Biochemist: The target is an Arm DNA-binding domain-containing protein from Pseudomonadota, possibly just one domain of it, and the binder is a nanobody.

Target: MLNDAKLRGAKPRDKAYKLTDSHRLYLEVKPSGGKLWRWNYSYDGKQKSMNFGIYPMVSLLDARTKRDEAYAVLC

Starting nanobody: QVQLVESGGGLVQPGGSLRLSCAASGIDISINAMGWYRQAPGKQRELVARSLVSGSTEYADSVKGRFTISRDNDKSTVYLQMNSLKPEDTAVYYCNIWYVNRRLNSQLDSWGQGTQVTVSS

Structure prediction before any mutation:
Amino acid sequence: MLNDAKLRGAKPRDKAYKLTDSHRLYLEVKPSGGKLWRWNYSYDGKQKSMNFGIYPMVSLLDARTKRDEAYAVLC
Amino acid sequence: QVQLVESGGGLVQPGGSLRLSCAASGIDISINAMGWYRQAPGKQRELVARSLVSGSTEYADSVKGRFTISRDNDKSTVYLQMNSLKPEDTAVYYCNIWYVNRRLNSQLDSWGQGTQVTVSS
């Protein structure tokens, strides 16, 4: 599970990488230093990924709530 | 395009009440989470209240029992009833909506311009 220290401390690398939370939510850290919330889900038999916005404007708590709300809307 | 317009802010004495309104256009609010945030000068924006699609509501601890979020889906409007106001409630209040855009595979924020609430004797 993620916490704010891990999110703030995440540094860019040569390739994009993921910091995984629970229930398929993760933070994608881009080489540019951008930190993008993403959520993996299944819809109509296909695997998809949804963008929830950019950390820190979108907080960890907000990202988790967005995941739960997106699940409710899609299902 | 989604637009949110807040109204109902103003100057009120401690212990008083205000009702904020947020009119939404370009979106069906019945299927989207909506909320109120606030920001006082020199502080970070903070969640005040959120109305979830499930019908559940969430409140900041500092406002529980005093503030109530509600919706009128037919009018595309969300409200914040603020009772027992304190000087610490002074801030710009922002309406927020989360919406799913399947073409962009996104659930994004849209914000209003804010309405000032000032609680002062």
């Amino acid at each position: 599970m993620l916490n704010d220290a891990k999110l703030r401390g995440a540094k860019p690398r040569d390739k994009a990488y993921k910091l995984t939370d629970s229930h398929r939510l993760y933070l994608e850290v881009k080489p540019s230093g951008g930190k993008l919330w993403r959520w993996n889900y299944s819809y109509d038999g296909k695997q998809k990924s949804m963008n929830f916005g950019i950390y820190p404007m979108v907080s960890l708590l907000d990202a988790r709530t967005k995941r739960d709300e997106a699940y409710a809307v899609l299902c | 395009q989604v637009q949110l317009v807040e109204s109902g802010g103003g100057l009120v004495q401690p212990g008083g009440s205000l009702r904020l309104s947020c009119a939404a256009s370009g979106i069906d609010i019945s299927i989207n989470a909506m909320g109120w945030y606030r920001q006082a000068p020199g502080k970070q924006r903070e969640l005040v209240a959120r109305s979830l699609v499930s019908g559940s509501t969430e409140y900041a601890d500092s406002v529980k029992g005093r503030f109530t979020i509600s919706r009128d889906n037919d009018k595309s409007t969300v409200y914040l009833q603020m009772n027992s106001l304190k000087p610490e409630d002074t801030a710009v209040y922002y309406c927020n909506i989360w919406y799913v855009n399947r073409r962009l595979n996104s659930q994004l924020d849209s914000w209003g311009q804010g309405t000032q609430v000032t609680v002062s004797s």

Where is the site?

Structural biologist: It spans a target helix carrying D62, T65, K66 and E69, and strands carrying Y41, M50 and N51. Nanobody numbering is sequential along the chain. Every structure and binding outcome here is computed rather than measured.

Biochemist: Does L52I, in CDR2, make the binder stickier?

Structural biologist: No, it is predicted to be less sticky. L52 rests against the target's E69, and with isoleucine there is no reliable pose. Branching nearer the backbone may fit poorly.

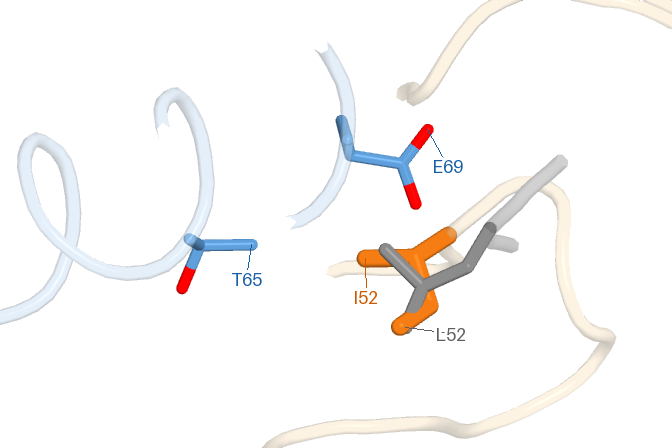
L52I near the target's T65 and E69, with the old side chain gray, the new orange and target residues blue. In every panel, a dashed line is a polar contact in that particular model; a bond that most other predictions lack is treated as absent in the text.

Biochemist: Weaker or stronger with L52F plus D109S in CDR3?

Structural biologist: Much weaker, by prediction, with no dependable pose. A ring replaces the leucine beside E69, and serine cannot keep D109's salt bridge to the target's K66. Either could be responsible.

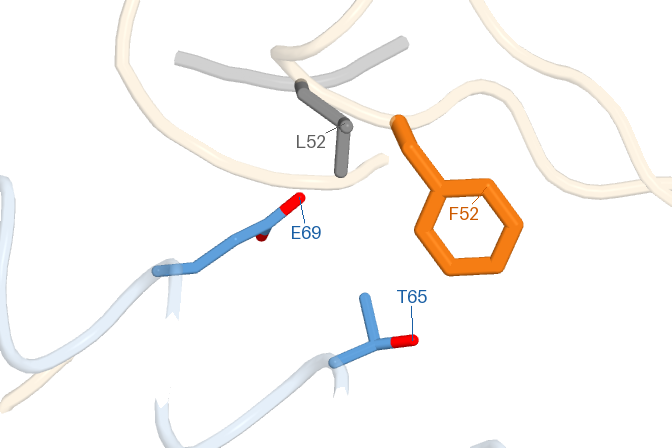
L52F beside the target's T65 and E69.

Biochemist: Is the W98N variant, in CDR3, going to bind worse?

Structural biologist: Yes, far worse in the prediction. Tryptophan lies across the target's D62, T65 and K66. The variant's placement is uncertain, but asparagine is probably too small to cover that surface.

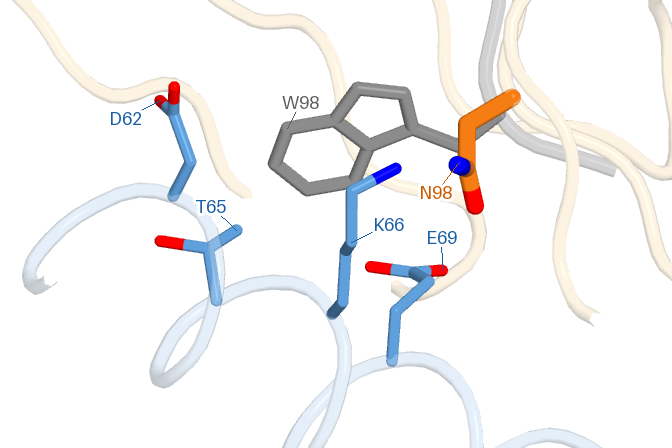
W98N with the target's D62, T65, K66 and E69.

Biochemist: Do W98Y and L108Q, both in CDR3, make it stickier?

Structural biologist: No, predicted binding drops, and no clear pose emerges. L108 only grazes the target's N51 and K66, so I suspect tyrosine cannot replace the broader tryptophan, though this pair doesn't isolate that.

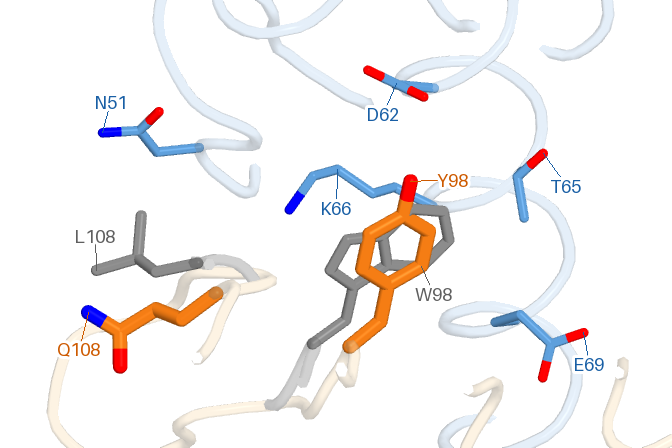
W98Y and L108Q near the target's N51, D62, T65 and K66.

Biochemist: Weaker or stronger with V53S in CDR2 and V100I in CDR3?

Structural biologist: Much stronger, as modelled, making this the best design so far. S53 keeps valine's backbone hydrogen bond to the target's E69 and adds one from its hydroxyl. V100 hardly reached the target's M50, whereas the longer isoleucine nestles against M50, A70, V73 and L74, a hydrophobic patch. Both edits plausibly help.

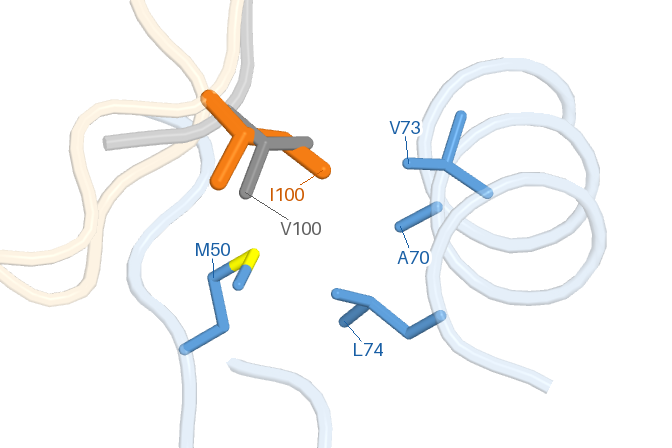
V100I with the target's M50, A70, V73 and L74.

Biochemist: Is adding E58K, in CDR2, going to make it bind worse?

Structural biologist: No, it is expected to bind better, so we keep it. Glutamate only brushed the target's T65, while lysine hydrogen-bonds to it. A positive charge may also suit a helix bearing D62 and E69.

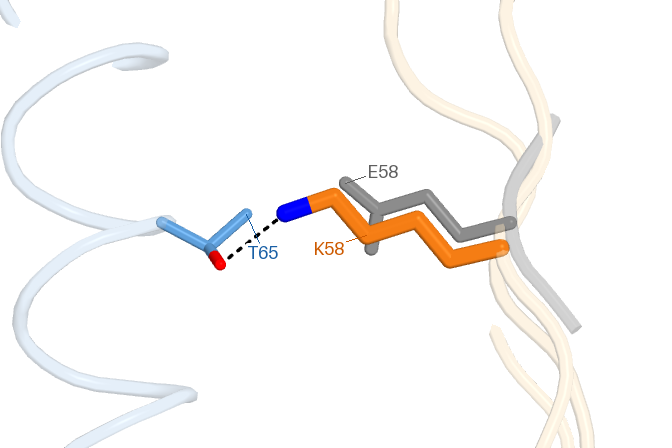
E58K beside the target's T65.

Biochemist: Does A33D, in CDR1, make it stickier?

Structural biologist: No, far less sticky by prediction, and without a trustworthy pose. Alanine sits against the target's E69, so aspartate would probably force negative charges together.

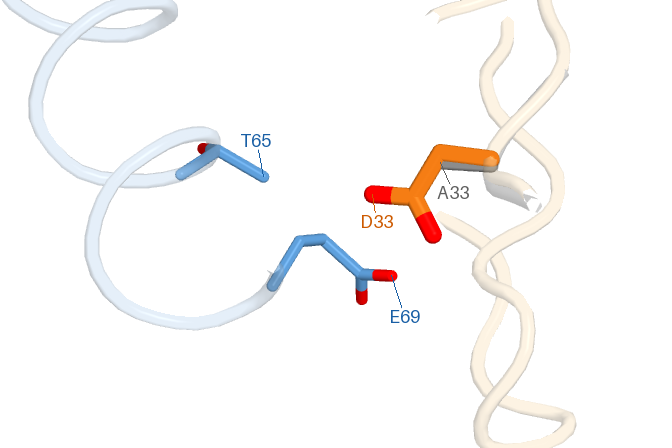
A33D laid onto the earlier design's pose, near the target's T65 and E69.

Biochemist: Weaker or stronger with N105K and S106P in CDR3?

Structural biologist: Predicted to be much weaker, with no settled pose. N105 hydrogen-bonds to the target's Y41 and S49 backbone, and pairs backbone to backbone with N51. S106 only skims M50 and N51. Lysine may break those bonds, or proline may distort the loop.

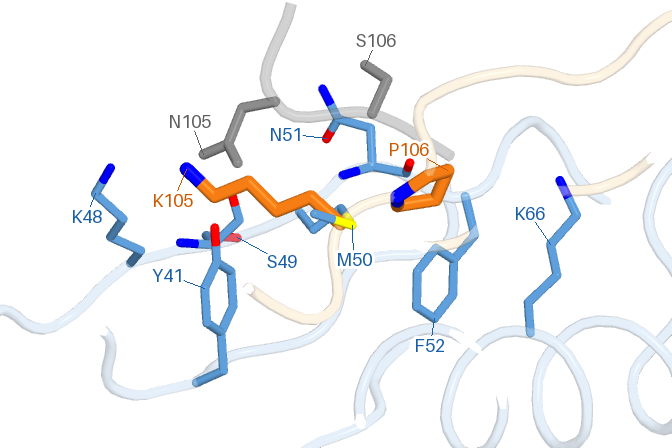
N105K and S106P laid onto the earlier design's pose, near the target's Y41, S49, M50 and N51.

Biochemist: Is the variant with S53R and K58R going to bind worse?

Structural biologist: No, about equally in the model, so neither edit stays. R53 trades the hydroxyl's bond for contact with the target's E69 and V73. R58 still bonds to T65 and reaches L61, but the binder's I100 loses L74. Gains and losses may cancel.

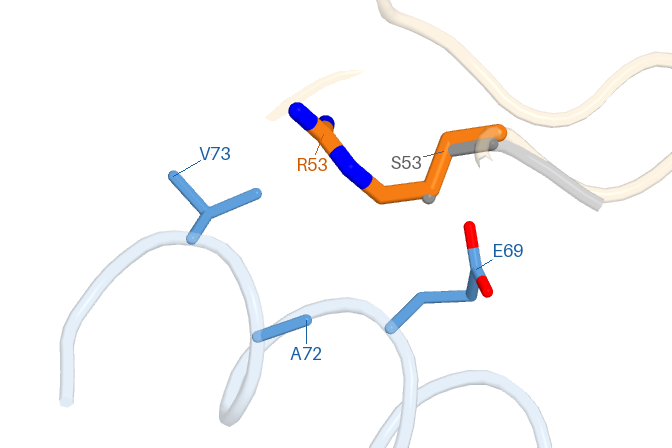
S53R with the target's E69, A72 and V73.

Biochemist: Do R50E in CDR2 and S106L make it stickier?

Structural biologist: No, predicted binding falls steeply, leaving the pose unresolved. R50 forms a salt bridge with the target's D62, which glutamate would likely repel. Leucine's bulk at the lightly engaged position 106 may contribute.

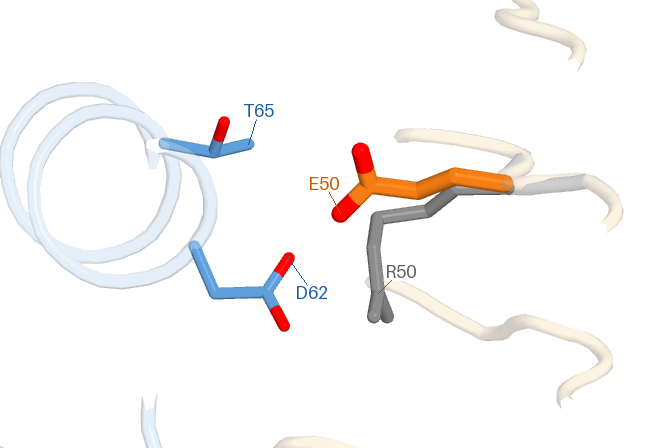
R50E laid onto the earlier design's pose, near the target's D62 and T65.

Biochemist: Weaker or stronger with A33S and, in CDR3, Q107M?

Structural biologist: Stronger, by prediction, and this becomes the best design so far. Serine touches the target's E69 as alanine did. Methionine keeps glutamine's backbone bonds to N51 and K66 and its contact with F52 and K66, then extends to E69 and A70. That nonpolar reach may explain the gain, though the edits came together. The binder's framework Y37 also settles against D62, while R50 loses its salt bridge, which thus seems dispensable.

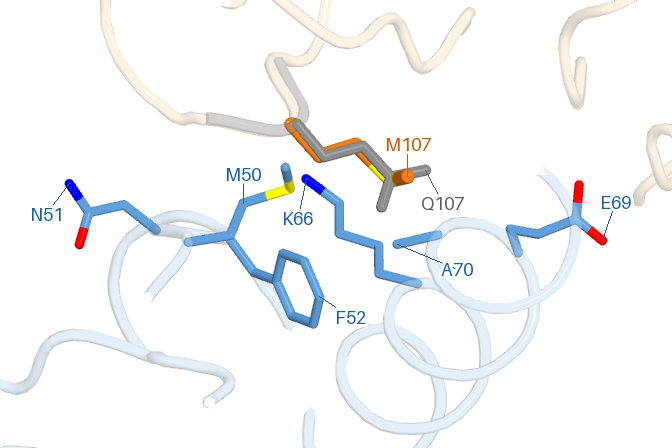
Q107M among the target's N51, F52, K66, E69 and A70.

Biochemist: Is the variant with S53N and S106A going to bind worse?

Structural biologist: No, about equally as computed, so it isn't adopted. N53 keeps only the backbone bond to the target's E69, and the binder's S33 and W98 lose touch with E69. Alanine sits closer against N51, perhaps compensating.

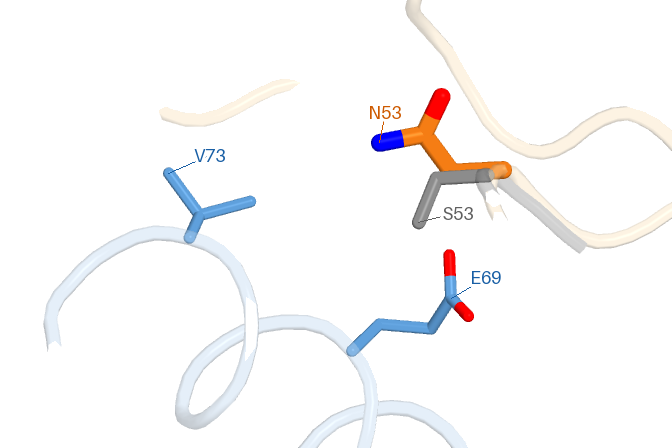
S53N near the target's E69 and V73.

Biochemist: Does I100L make it stickier?

Structural biologist: No, the prediction is less sticky. Isoleucine now touches the target's M50, V73 and L74, but leucine holds only M50. They are the same size, so shape appears to matter.

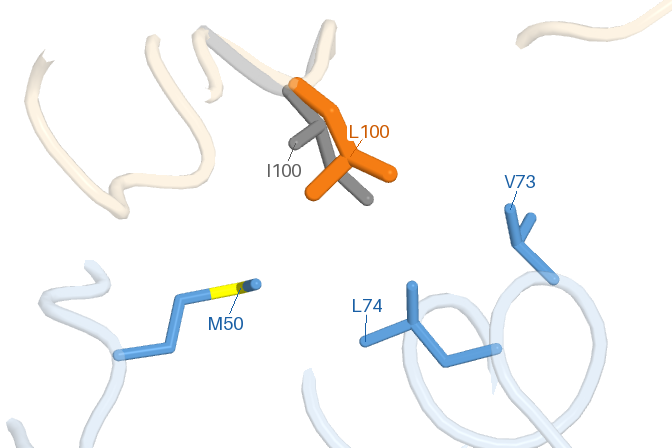
I100L with the target's M50, V73 and L74.

Biochemist: Weaker or stronger with I100P and S106L?

Structural biologist: Much weaker, as modelled. Proline still covers the hydrophobic patch, and leucine leans on the target's N51. The binder's R102 and N105 gain strand contacts, but W98 and M107 lose E69, and M107 loses its backbone bond to K66. CDR3 may have shifted away from the helix.

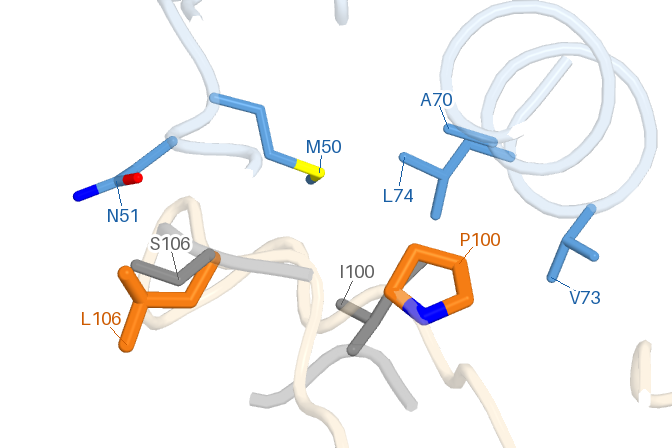
I100P and S106L with the target's M50, N51, A70, V73 and L74.

Biochemist: Is the variant with S33Y and S53H going to bind worse?

Structural biologist: Yes, far worse by prediction. Tyrosine still meets the target's E69, but histidine loses serine's hydrogen bonds to it. The binder's W98 and M107 lose E69 too, and I100 loses M50. The rings may crowd the interface.

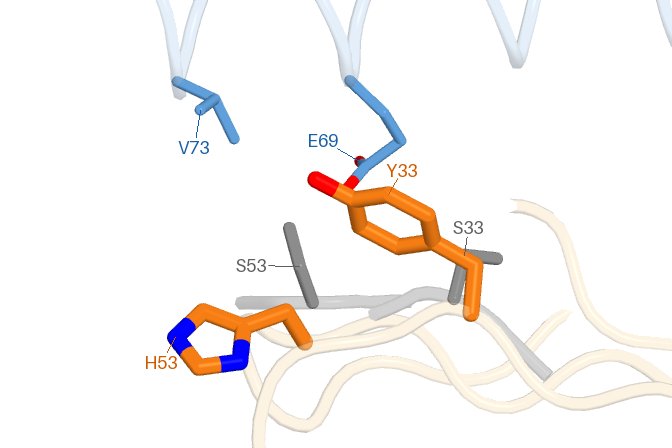
S33Y and S53H near the target's E69 and V73.

Biochemist: Do S33D and L52I make it stickier?

Structural biologist: No, it is expected to be far less sticky. Both still touch the target's E69, but aspartate brings a like charge close, and the binder's S53 loses its bonds there. R102 gains a hydrogen bond to the target's Y43. Repulsion is plausible, although isoleucine also fared poorly alone.

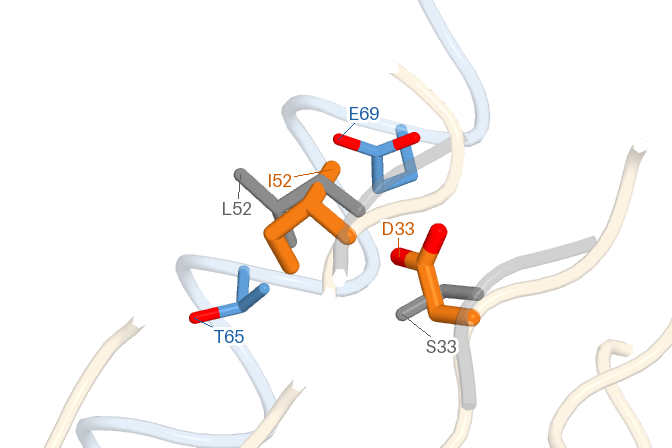
S33D and L52I beside the target's T65 and E69.

Biochemist: Weaker or stronger with S33N and M107F?

Structural biologist: Weaker, in the prediction. Both keep their predecessors' contacts, while the binder's S53 loses its backbone bond to the target's E69. The contacts don't reveal which edit is responsible.

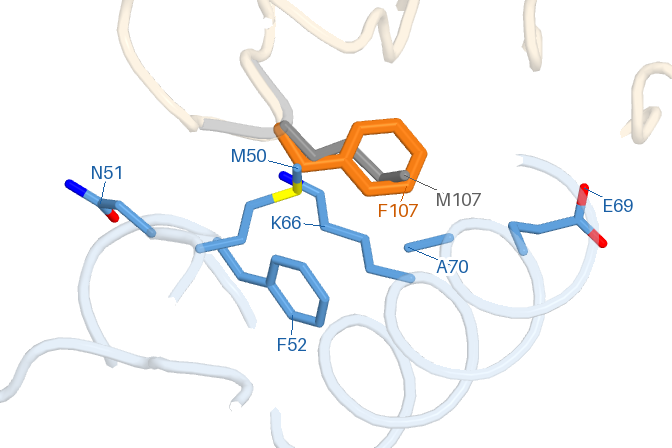
M107F among the target's N51, F52, K66, E69 and A70.

Biochemist: Which design is best overall?

Structural biologist: The one carrying A33S, V53S, E58K, V100I and Q107M. It is predicted to bind far better than the start, with a confidently modelled interface.

Final nanobody: QVQLVESGGGLVQPGGSLRLSCAASGIDISINSMGWYRQAPGKQRELVARSLSSGSTKYADSVKGRFTISRDNDKSTVYLQMNSLKPEDTAVYYCNIWYINRRLNSMLDSWGQGTQVTVSS

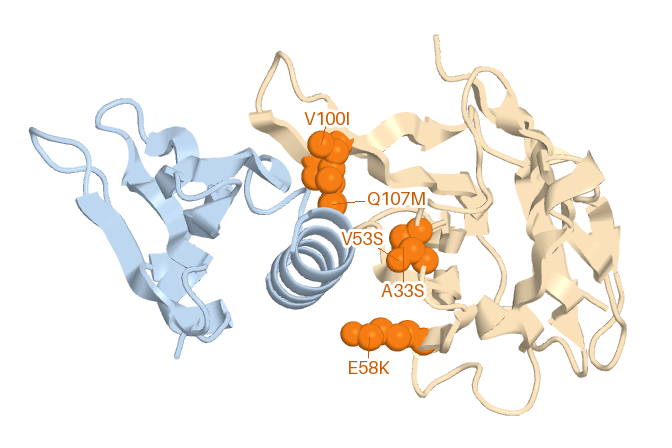
The final complex, target pale blue and binder pale orange, with side chains that differ from the start as orange spheres.

Biochemist: What does this target want from a binder?

Structural biologist: The predictions favor a CDR3 that bridges helix and strand. That means broad W98 over the target's helix, isoleucine at 100 on the M50, V73 and L74 patch, and flexible, nonpolar M107 between F52 and A70. N105 hydrogen-bonds to the strands, and D109 pairs with the target's K66.

Around the target's E69, they favor a small, uncharged residue at binder position 33, leucine at 52 and serine at 53, though arginine or asparagine there was tolerated in combination. The binder's K58 and Y37 supply hydrogen bonds to T65 and D62.

They disfavor negative charges facing E69 or D62, shrinking W98 and replacing I100 with leucine. Rings at 33, 52 and 53, and proline in CDR3, also look risky, though each appeared only alongside another edit.